# Editing a minibinder against an ABC-type glycine betaine transport system substrate-binding domain-containing protein

Target sequence: MDNSRRSFLRSAAAIGVASTAGCTSLVGSGGGGAGSITIGSKRFAEQEILAHMSIIALEENTDLEVVDETGLGGTSQNVNALKNGEIDSYWTYTGTLWHQILGESEVIADPETIYDRAEAAAEEKWGLTLTEPSKADATWTIIARPDWANDTGIETISDFAGYINEGNTDFTFVSYTEYAEREDGLPALISDYDIEQSMWDEVSLKKVGYGGLNYQILNDDQAVATSGWQTQPQIFRYDLQILEDDRDHFSAYDIVPIIHQDFIEEHPEVEETLDAVAPTVTTEKMQKMNLDASIEDKEPSSVAREHLKSEGLI

Starting binder sequence: MEKTFEEYLEEMKEIKEDMEEGEEQNPNYDHKTEAFFNEKAREIMEYVKENFSKEEFIEVAKVYYE

A model of the two together, with the target as the first chain:
């Protein structure tokens, strides 16, 4: 009895070790090895939709096992997981990579320039590279009611500044509290566009938390403009006017996959798949998908699948 | 006019909601965003700790940490 129990366990372990060692060697080559790819994301709808686009497209177009680590955490959690090989790829933003991950202070508004510099630095430091960027722009700006923008002729942030400096201050601007109160937020925009502080002090400034309240205030005619990022679903929902940042105050935030160079050298089909997906994602399409997931409560994976189908990628 | 405990409690609830909604929606939510909310919360908790009861401090702290 003791002999047969020991013999059975040793025989099962030996057989399992031989088979597992072979399979484990292939899978265990550090996430960049044969057999699997792990996809992470941040915890919000845009990130989960994009991660599921990668997952679904990779499942359909490669032989890799695709491991879902969506909703892993914030920027630090995803970057550390990427560096440690716990995930193989996630969708980042060029401005996030440049400013937060690389720690660079230079504002770079040109999307190709920030992409090239951020990629080069990430490659040198960590062997991480970018694939083809999407056409979705998550850059921060001022967003206005279209009727007010048309009536005033405001198309740029300089037009907005000039309007205020001429003494036109009888309106309400609504801002996220955090943006309005950080010195490098709204106060820096006011300074960089030479908006006279005495004129700005006459504007009614409403402060609200994150969520939809700033856009509800716009839609209810209680403010004419707000600040935010260009992939917000309410821009699509309410057909809002994006003002051009004509003085290059904001760095560009193009949405782009980040991955280990060694991984795509070993698995060129991954790069090919991601490069086919990314250019199909435009700012307007990202806004609409964010609306579907965040406001209409559709599953991010269903939203991603429908996008890939509509683009003929699956 | 000095704020009441109830006003500080409401401010903490607003900070918590704002932090959670920002994390769920803002693609630019980062360590600086998190630091802004943590500092606002810390200021409230320290003031409440010094000026109100232990039970009131625990109530405010639970809003932020839970």
């Amino acid at each position: 009895m003791d002999n047969s129990r020991r013999s059975f366990l040793r025989s099962a372990a030996a057989i399992g070790v031989a088979s597992t060692a072979g399979c484990t060697s292939l899978v265990g080559s550090g996430g960049g090895g044969a057999g699997s790819i792990t996809i992470g994301s941040k915890r919000f709808a845009e990130q989960e939709i994009l991660a599921h686009m990668s997952i679904i497209a990779l499942e359909e177009n490669t032989d890799l096992e695709v491991v879902d680590e969506t909703g892993l955490g914030g920027t630090s959690q995803n970057v550390n997981a990427l560096k440690n090989g716990e995930i193989d790829s996630y969708w980042t933003y060029t401005g996030t990579l440049w400013h937060q991950i690389l720690g660079e202070s230079e504002v770079i508004a040109d999307p190709e320039t920030i992409y090239d510099r951020a990629e080069a630095a990430a490659e040198e430091k960590w062997g991480l590279t970018l694939t083809e960027p999407s056409k979705a722009d998550a850059t921060w700006t001022i967003i206005a009611r279209p009727d007010w923008a048309n009536d005033t002729g405001i198309e740029t942030i300089s037009d907005f500044a000039g309007y205020i400096n001429e003494g036109n201050t009888d309106f309400t601007f609504v801002s996220y509290t955090e943006y309005a109160e950080r010195e490098d937020g709204l106060p820096a925009l006011i300074s960089d566009y030479d908006i006279e502080q005495s004129m700005w002090d006459e504007v009614s400034l409403k402060k609200v938390g994150y969520g939809g309240l700033n856009y509800q205030i716009l839609n209810d005619d209680q403010a004419v403009a707000t600040s935010g990022w260009q992939t917000q679903p309410q821009i699509f929902r309410y057909d809002l006017q994006i003002l051009e940042d004509d003085r290059d105050h904001f760095s560009a935030y193009d949405i782009v996959p980040i991955i280990h160079q060694d991984f795509i050298e070993e698995h060129p089909e991954v790069e090919e798949t991601l490069d086919a997906v990314a250019p199909t994602v435009t700012t307007e399409k990202m806004q609409k998908m964010n609306l579907d997931a965040s406001i209409e409560d559709k599953e991010p994976s269903s939203v991603a699948r429908e996008h890939l189908k509509s683009e003929g990628l699956i | 006019m000095e704020k009441t405990f109830e006003e500080y409690l409401e401010e903490m609830k607003e900070i918590k909601e704002d932090m959670e909604e920002g994390e769920e929606q803002n693609p630019n939510y980062d360590h600086k965003t998190e630091a802004f909310f943590n500092e606002k919360a810390r200021e409230i908790m320290e003031y409440v700790k010094e000026n109100f009861s232990k039970e009131e401090f625990i109530e405010v702290a639970k809003v932020y940490y839970e």

All structures here, and every gain, loss or lack of change, are computed estimates rather than measurements.

## F36R

Each variant is compared with the reference, the best design so far, initially the starting binder. F36R replaces a phenylalanine in the binder's second helix that rests against target E178, E181 and R182. The variant is predicted to bind far worse and has no reliable bound pose. Although arginine could pair with the glutamates, this patch probably prefers a flat ring lying across its side chains.

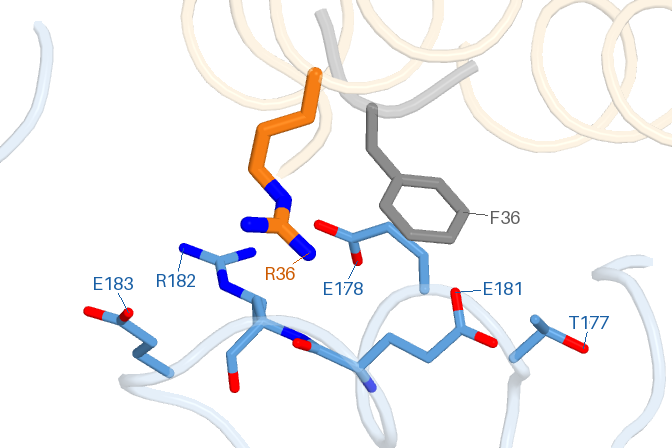
F36R near target E178, E181 and R182, with the old side chain gray, the new one orange and target residues blue. Throughout, dashed lines are the polar contacts of just the one model drawn; the discussion ignores those that don't recur across predictions.

## N26L

N26L changes a binder loop residue that hydrogen-bonds to target Y210 and lies against Y210 and W229. The predicted effect is negative, and the binder's placement becomes uncertain. Leucine is similar in size but lacks the amide, suggesting that the hydrogen bond matters.

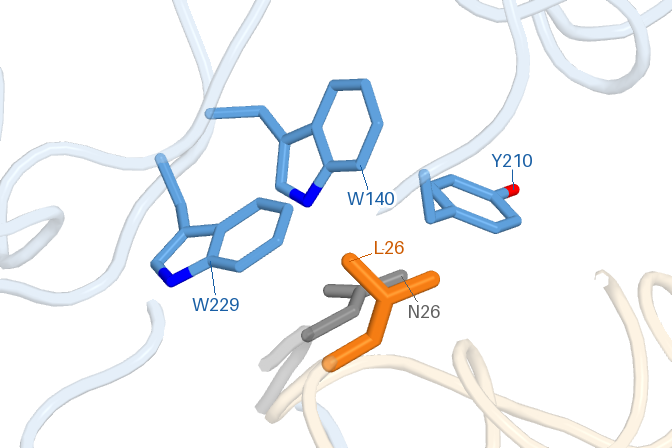
N26L beside target W140, Y210 and W229.

## F37L

Binder F37, in the second helix, touches target E178 and Y210. With F37L, the modelled interaction gets weaker. Leucine keeps only the E178 contact, and binder E21 and N26 also stop packing against Y210, although binder E14 gains a backbone hydrogen bond and contact with target G209. The aromatic ring may help organize this area.

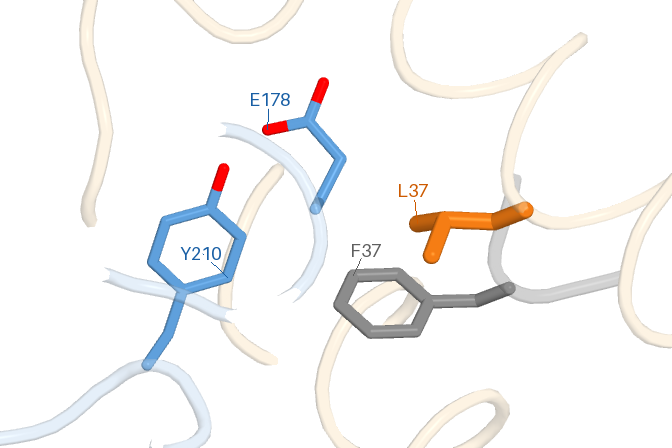
F37L with target E178 and Y210.

## Q25Y

Q25Y alters a residue in the binder's first helix that hydrogen-bonds to the backbone of target G211 and contacts W229. The variant is inferior by the score. Tyrosine only grazes target F44 and W229, and binder N26 loses its hydrogen bond to target Y210. The ring apparently offers too little in exchange for these polar contacts.

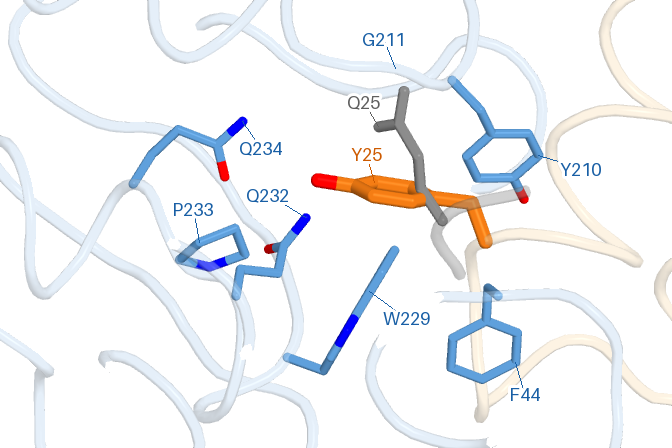
Q25Y among target F44, Y210, G211 and W229.

## E24M

Binder E24, in the first helix, just brushes target F44. E24M leaves predicted binding about the same. Methionine settles against target R43 without evident benefit, so the negative charge here seems dispensable. The starting design remains the reference.

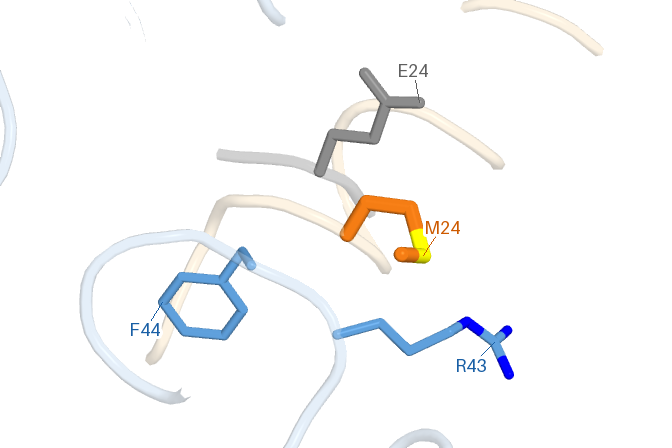
E24M near target R43 and F44.

## N26S

N26S puts a small hydroxyl side chain in place of the binder amide that bonds to target Y210 and touches W229. This edit is predicted to diminish binding, and no dependable pose emerges. Serine can form hydrogen bonds but may lack the reach or geometry of asparagine.

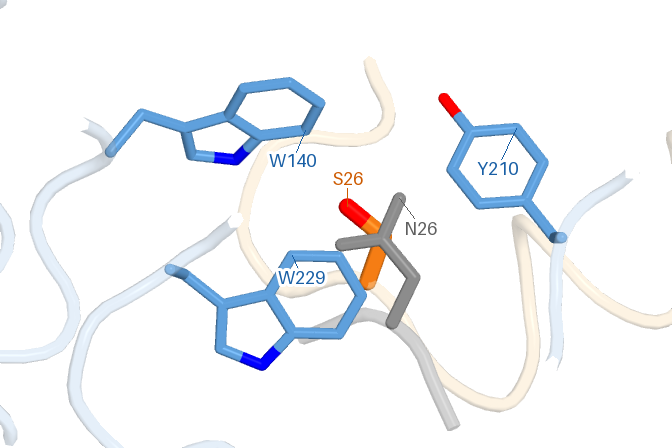
N26S with target W140, Y210 and W229.

## E24P

E24P replaces the binder glutamate that grazes target F44. The variant is predicted to bind worse, with no well-defined position on the target. Since methionine is tolerated, the likely cause is the backbone: proline restricts it and lacks the amide hydrogen that a helix uses.

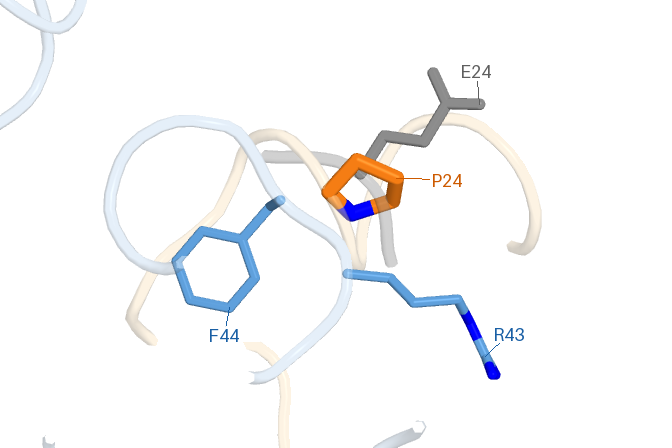
E24P laid onto the earlier design's pose, near target R43 and F44.

## N26T

N26T substitutes threonine for the binder asparagine that sits against target Y210 and W229. The predicted effect is strongly negative, and the pose is again unreliable. Branching close to the backbone may strain the loop. Leucine, serine and threonine together suggest that the site needs both asparagine's shape and its amide.

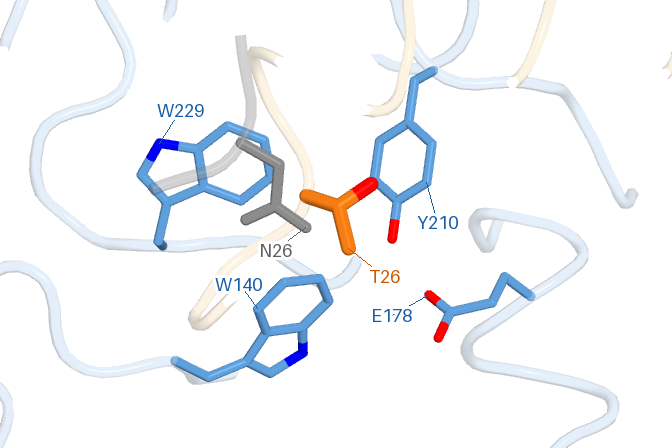
N26T superposed on the earlier design's pose, with target W140, E178, Y210 and W229.

## G22M

G22M adds a long side chain in the binder's first helix, where glycine makes only faint contact with target Y210. The modelled interaction weakens. Methionine reaches target E178 and Y210, but binder N26 loses its hydrogen bond to Y210. The added bulk plausibly disturbs a more useful contact than it makes.

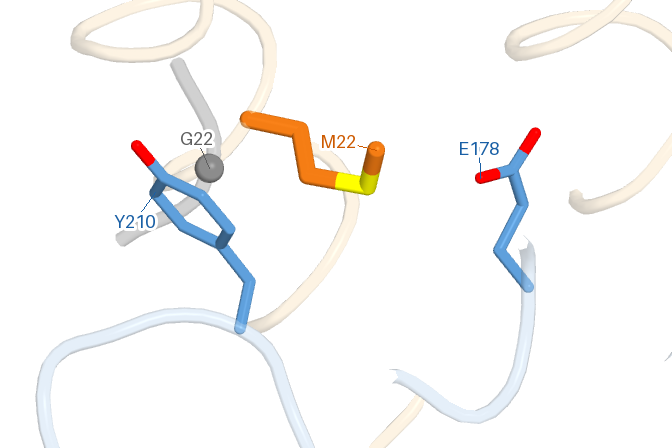
G22M between target E178 and Y210.

## D18V

Binder D18, in the first helix, touches target G209 and hydrogen-bonds to the backbone of Y210. D18V is far inferior by the score and cannot be placed with confidence. Valine has no side-chain hydrogen-bond acceptor, which probably removes an anchor to this target loop.

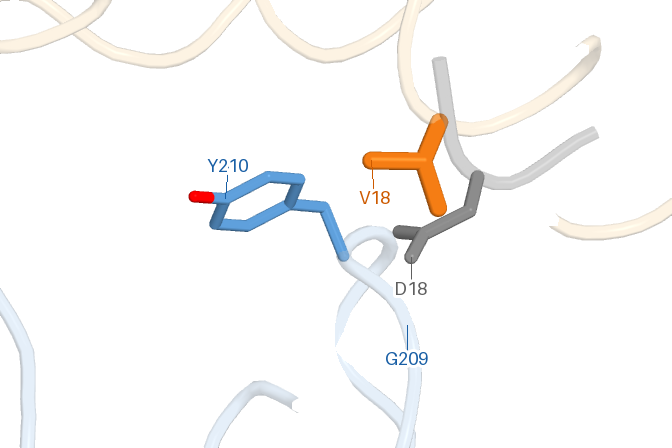
D18V beside target G209 and Y210.

## Y29F

Y29F removes the hydroxyl from a binder loop tyrosine with no consistent target contact. The edit is predicted to boost binding, and this variant becomes the reference. Phenylalanine only skims target Q100, so the contacts do not explain the gain.

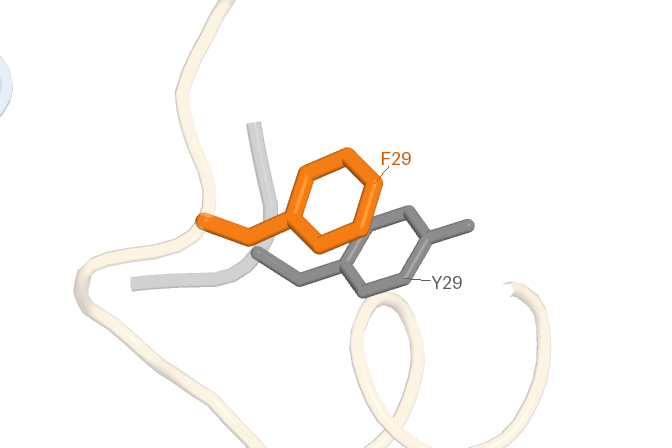
Y29F, with no target residue close enough to be drawn.

## G22F

G22F places a rigid ring at the binder glycine that lightly touches target Y210. The modelled interaction gets much weaker, leaving no trustworthy pose. Together with methionine, this suggests that there is little room for bulk here.

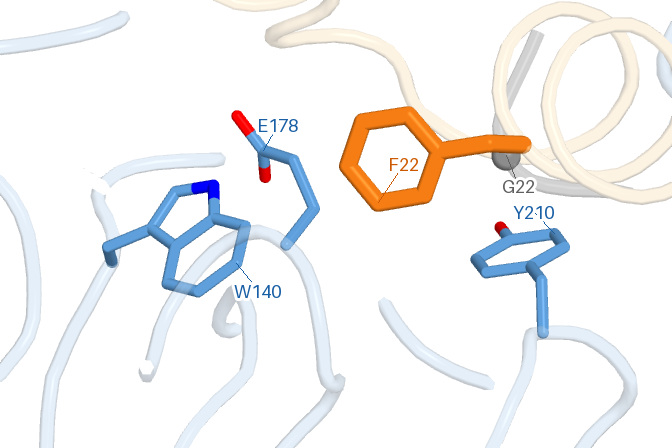
G22F near target W140, E178 and Y210.

## T33S

In the reference, binder T33 on the second helix hydrogen-bonds to target E178 and R182 and also presses against E178. T33S is predicted to bind better and is carried forward alongside Y29F. Serine retains both hydrogen bonds while giving up the packing. The hydroxyl seems to be what counts, and losing the methyl may ease its fit.

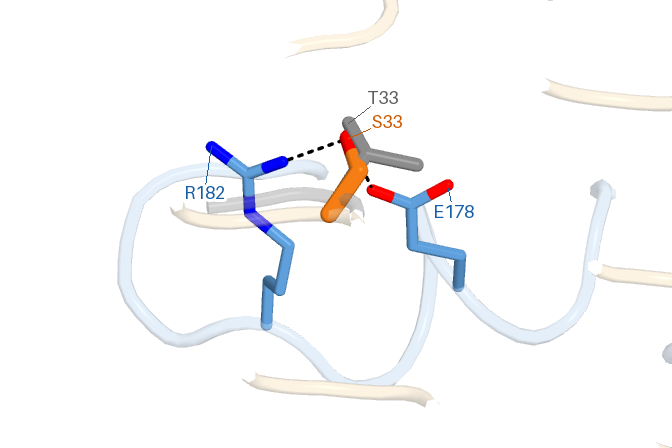
T33S with target E178 and R182.

## P27A

Binder loop residue P27 now lies against target Y93, A138 and W229, and its backbone hydrogen-bonds to T96. For P27A, the predicted effect is negative. Alanine keeps Y93 and T96 and picks up Y253, but loses A138 and W229. Binder N26 and N28 gain hydrogen bonds to target W140 and Y253, respectively, and binder D30 meets target Q100. These apparently cannot make up for proline's packing and rigidity.

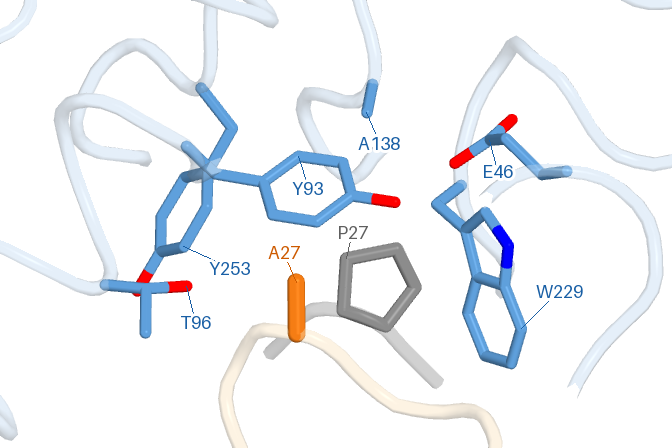
P27A among target Y93, T96, A138, W229 and Y253.

## N28H

N28H changes a binder loop asparagine that touches target W140 and Y253. The variant is superior by the score and becomes the reference, with Y29F and T33S retained. Histidine keeps both contacts, adds target T139 and W229, and hydrogen-bonds to the backbone of A138, though binder P27 loses contact with A138. A polar ring likely suits a site offering both aromatic surfaces and a backbone partner.

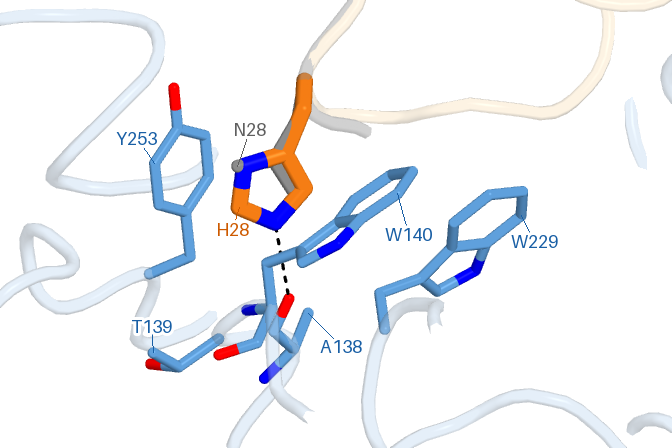
N28H surrounded by target A138, T139, W140, W229 and Y253.

## F37R

F37R replaces the binder phenylalanine that, in the current reference, rests on target E178 alone. The edit is predicted to diminish binding greatly. Arginine keeps that contact and forms a salt bridge with E178, while binder D18 gains packing against target Y210 and binder E21 loses it. As with leucine, losing the ring seems to unsettle this region, and a charge pair does not compensate.

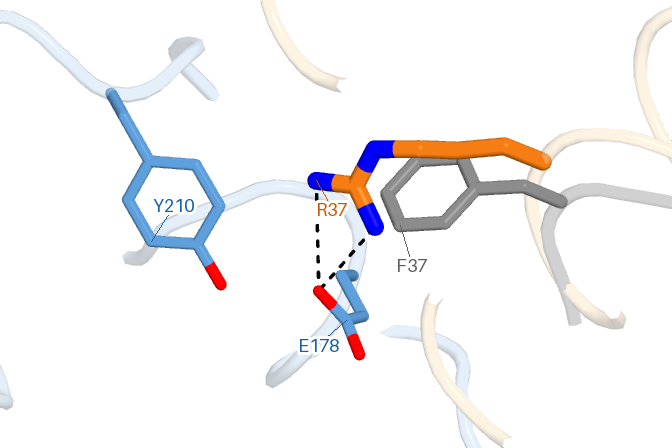
F37R beside target E178 and Y210.

## E21D

E21D shortens an acidic side chain in the binder's first helix that leans on target Y210. The predicted effect is neutral, and the edit is not kept. Aspartate still reaches Y210, so either length appears adequate.

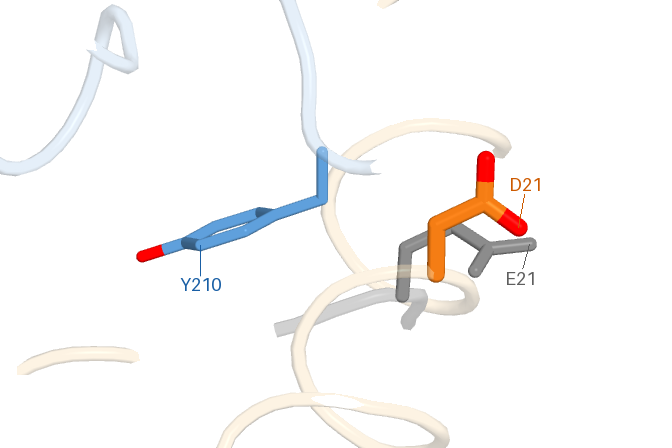
E21D next to target Y210.

## The resulting design

The best design overall carries N28H, Y29F and T33S. It is predicted to bind far better than the starting binder, and its modelled interface is confident.

Final binder sequence: MEKTFEEYLEEMKEIKEDMEEGEEQNPHFDHKSEAFFNEKAREIMEYVKENFSKEEFIEVAKVYYE

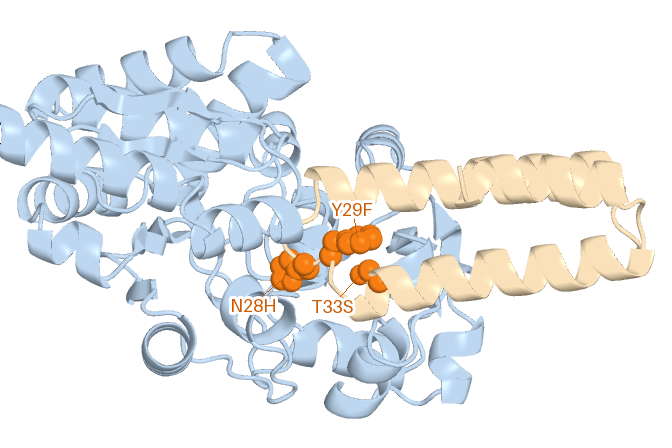
The whole final complex, with the target pale blue, the binder pale orange and side chains that differ from the start as orange spheres.

## What this target wants

Around target G209 and Y210, the predictions favor precise polar contacts: binder D18 bonding to the backbone and binder N26 bonding to Y210. Binder position 21 accepts either acid, while position 22 does best as glycine. Glutamine is preferred to tyrosine at binder position 25.

Against the target's aromatic residues Y93, W140, W229 and Y253, the predictions favor compact rings in the binder loop: proline at 27 and histidine, which also hydrogen-bonds, at 28. Phenylalanine is preferred at 29, for reasons that remain unclear.

At target E178, E181 and R182, they favor a small hydroxyl at binder position 33 and phenylalanines at 36 and 37. The final model also has salt bridges from binder D30, K32 and K40 to target R182, D184 and E181, respectively, though no variant tests them.

The predictions argue against bulk at binder position 22, proline at 24, removing the hydrogen-bonding groups of D18 or N26, and trading either interface phenylalanine at 36 or 37 for arginine simply because the target nearby is acidic.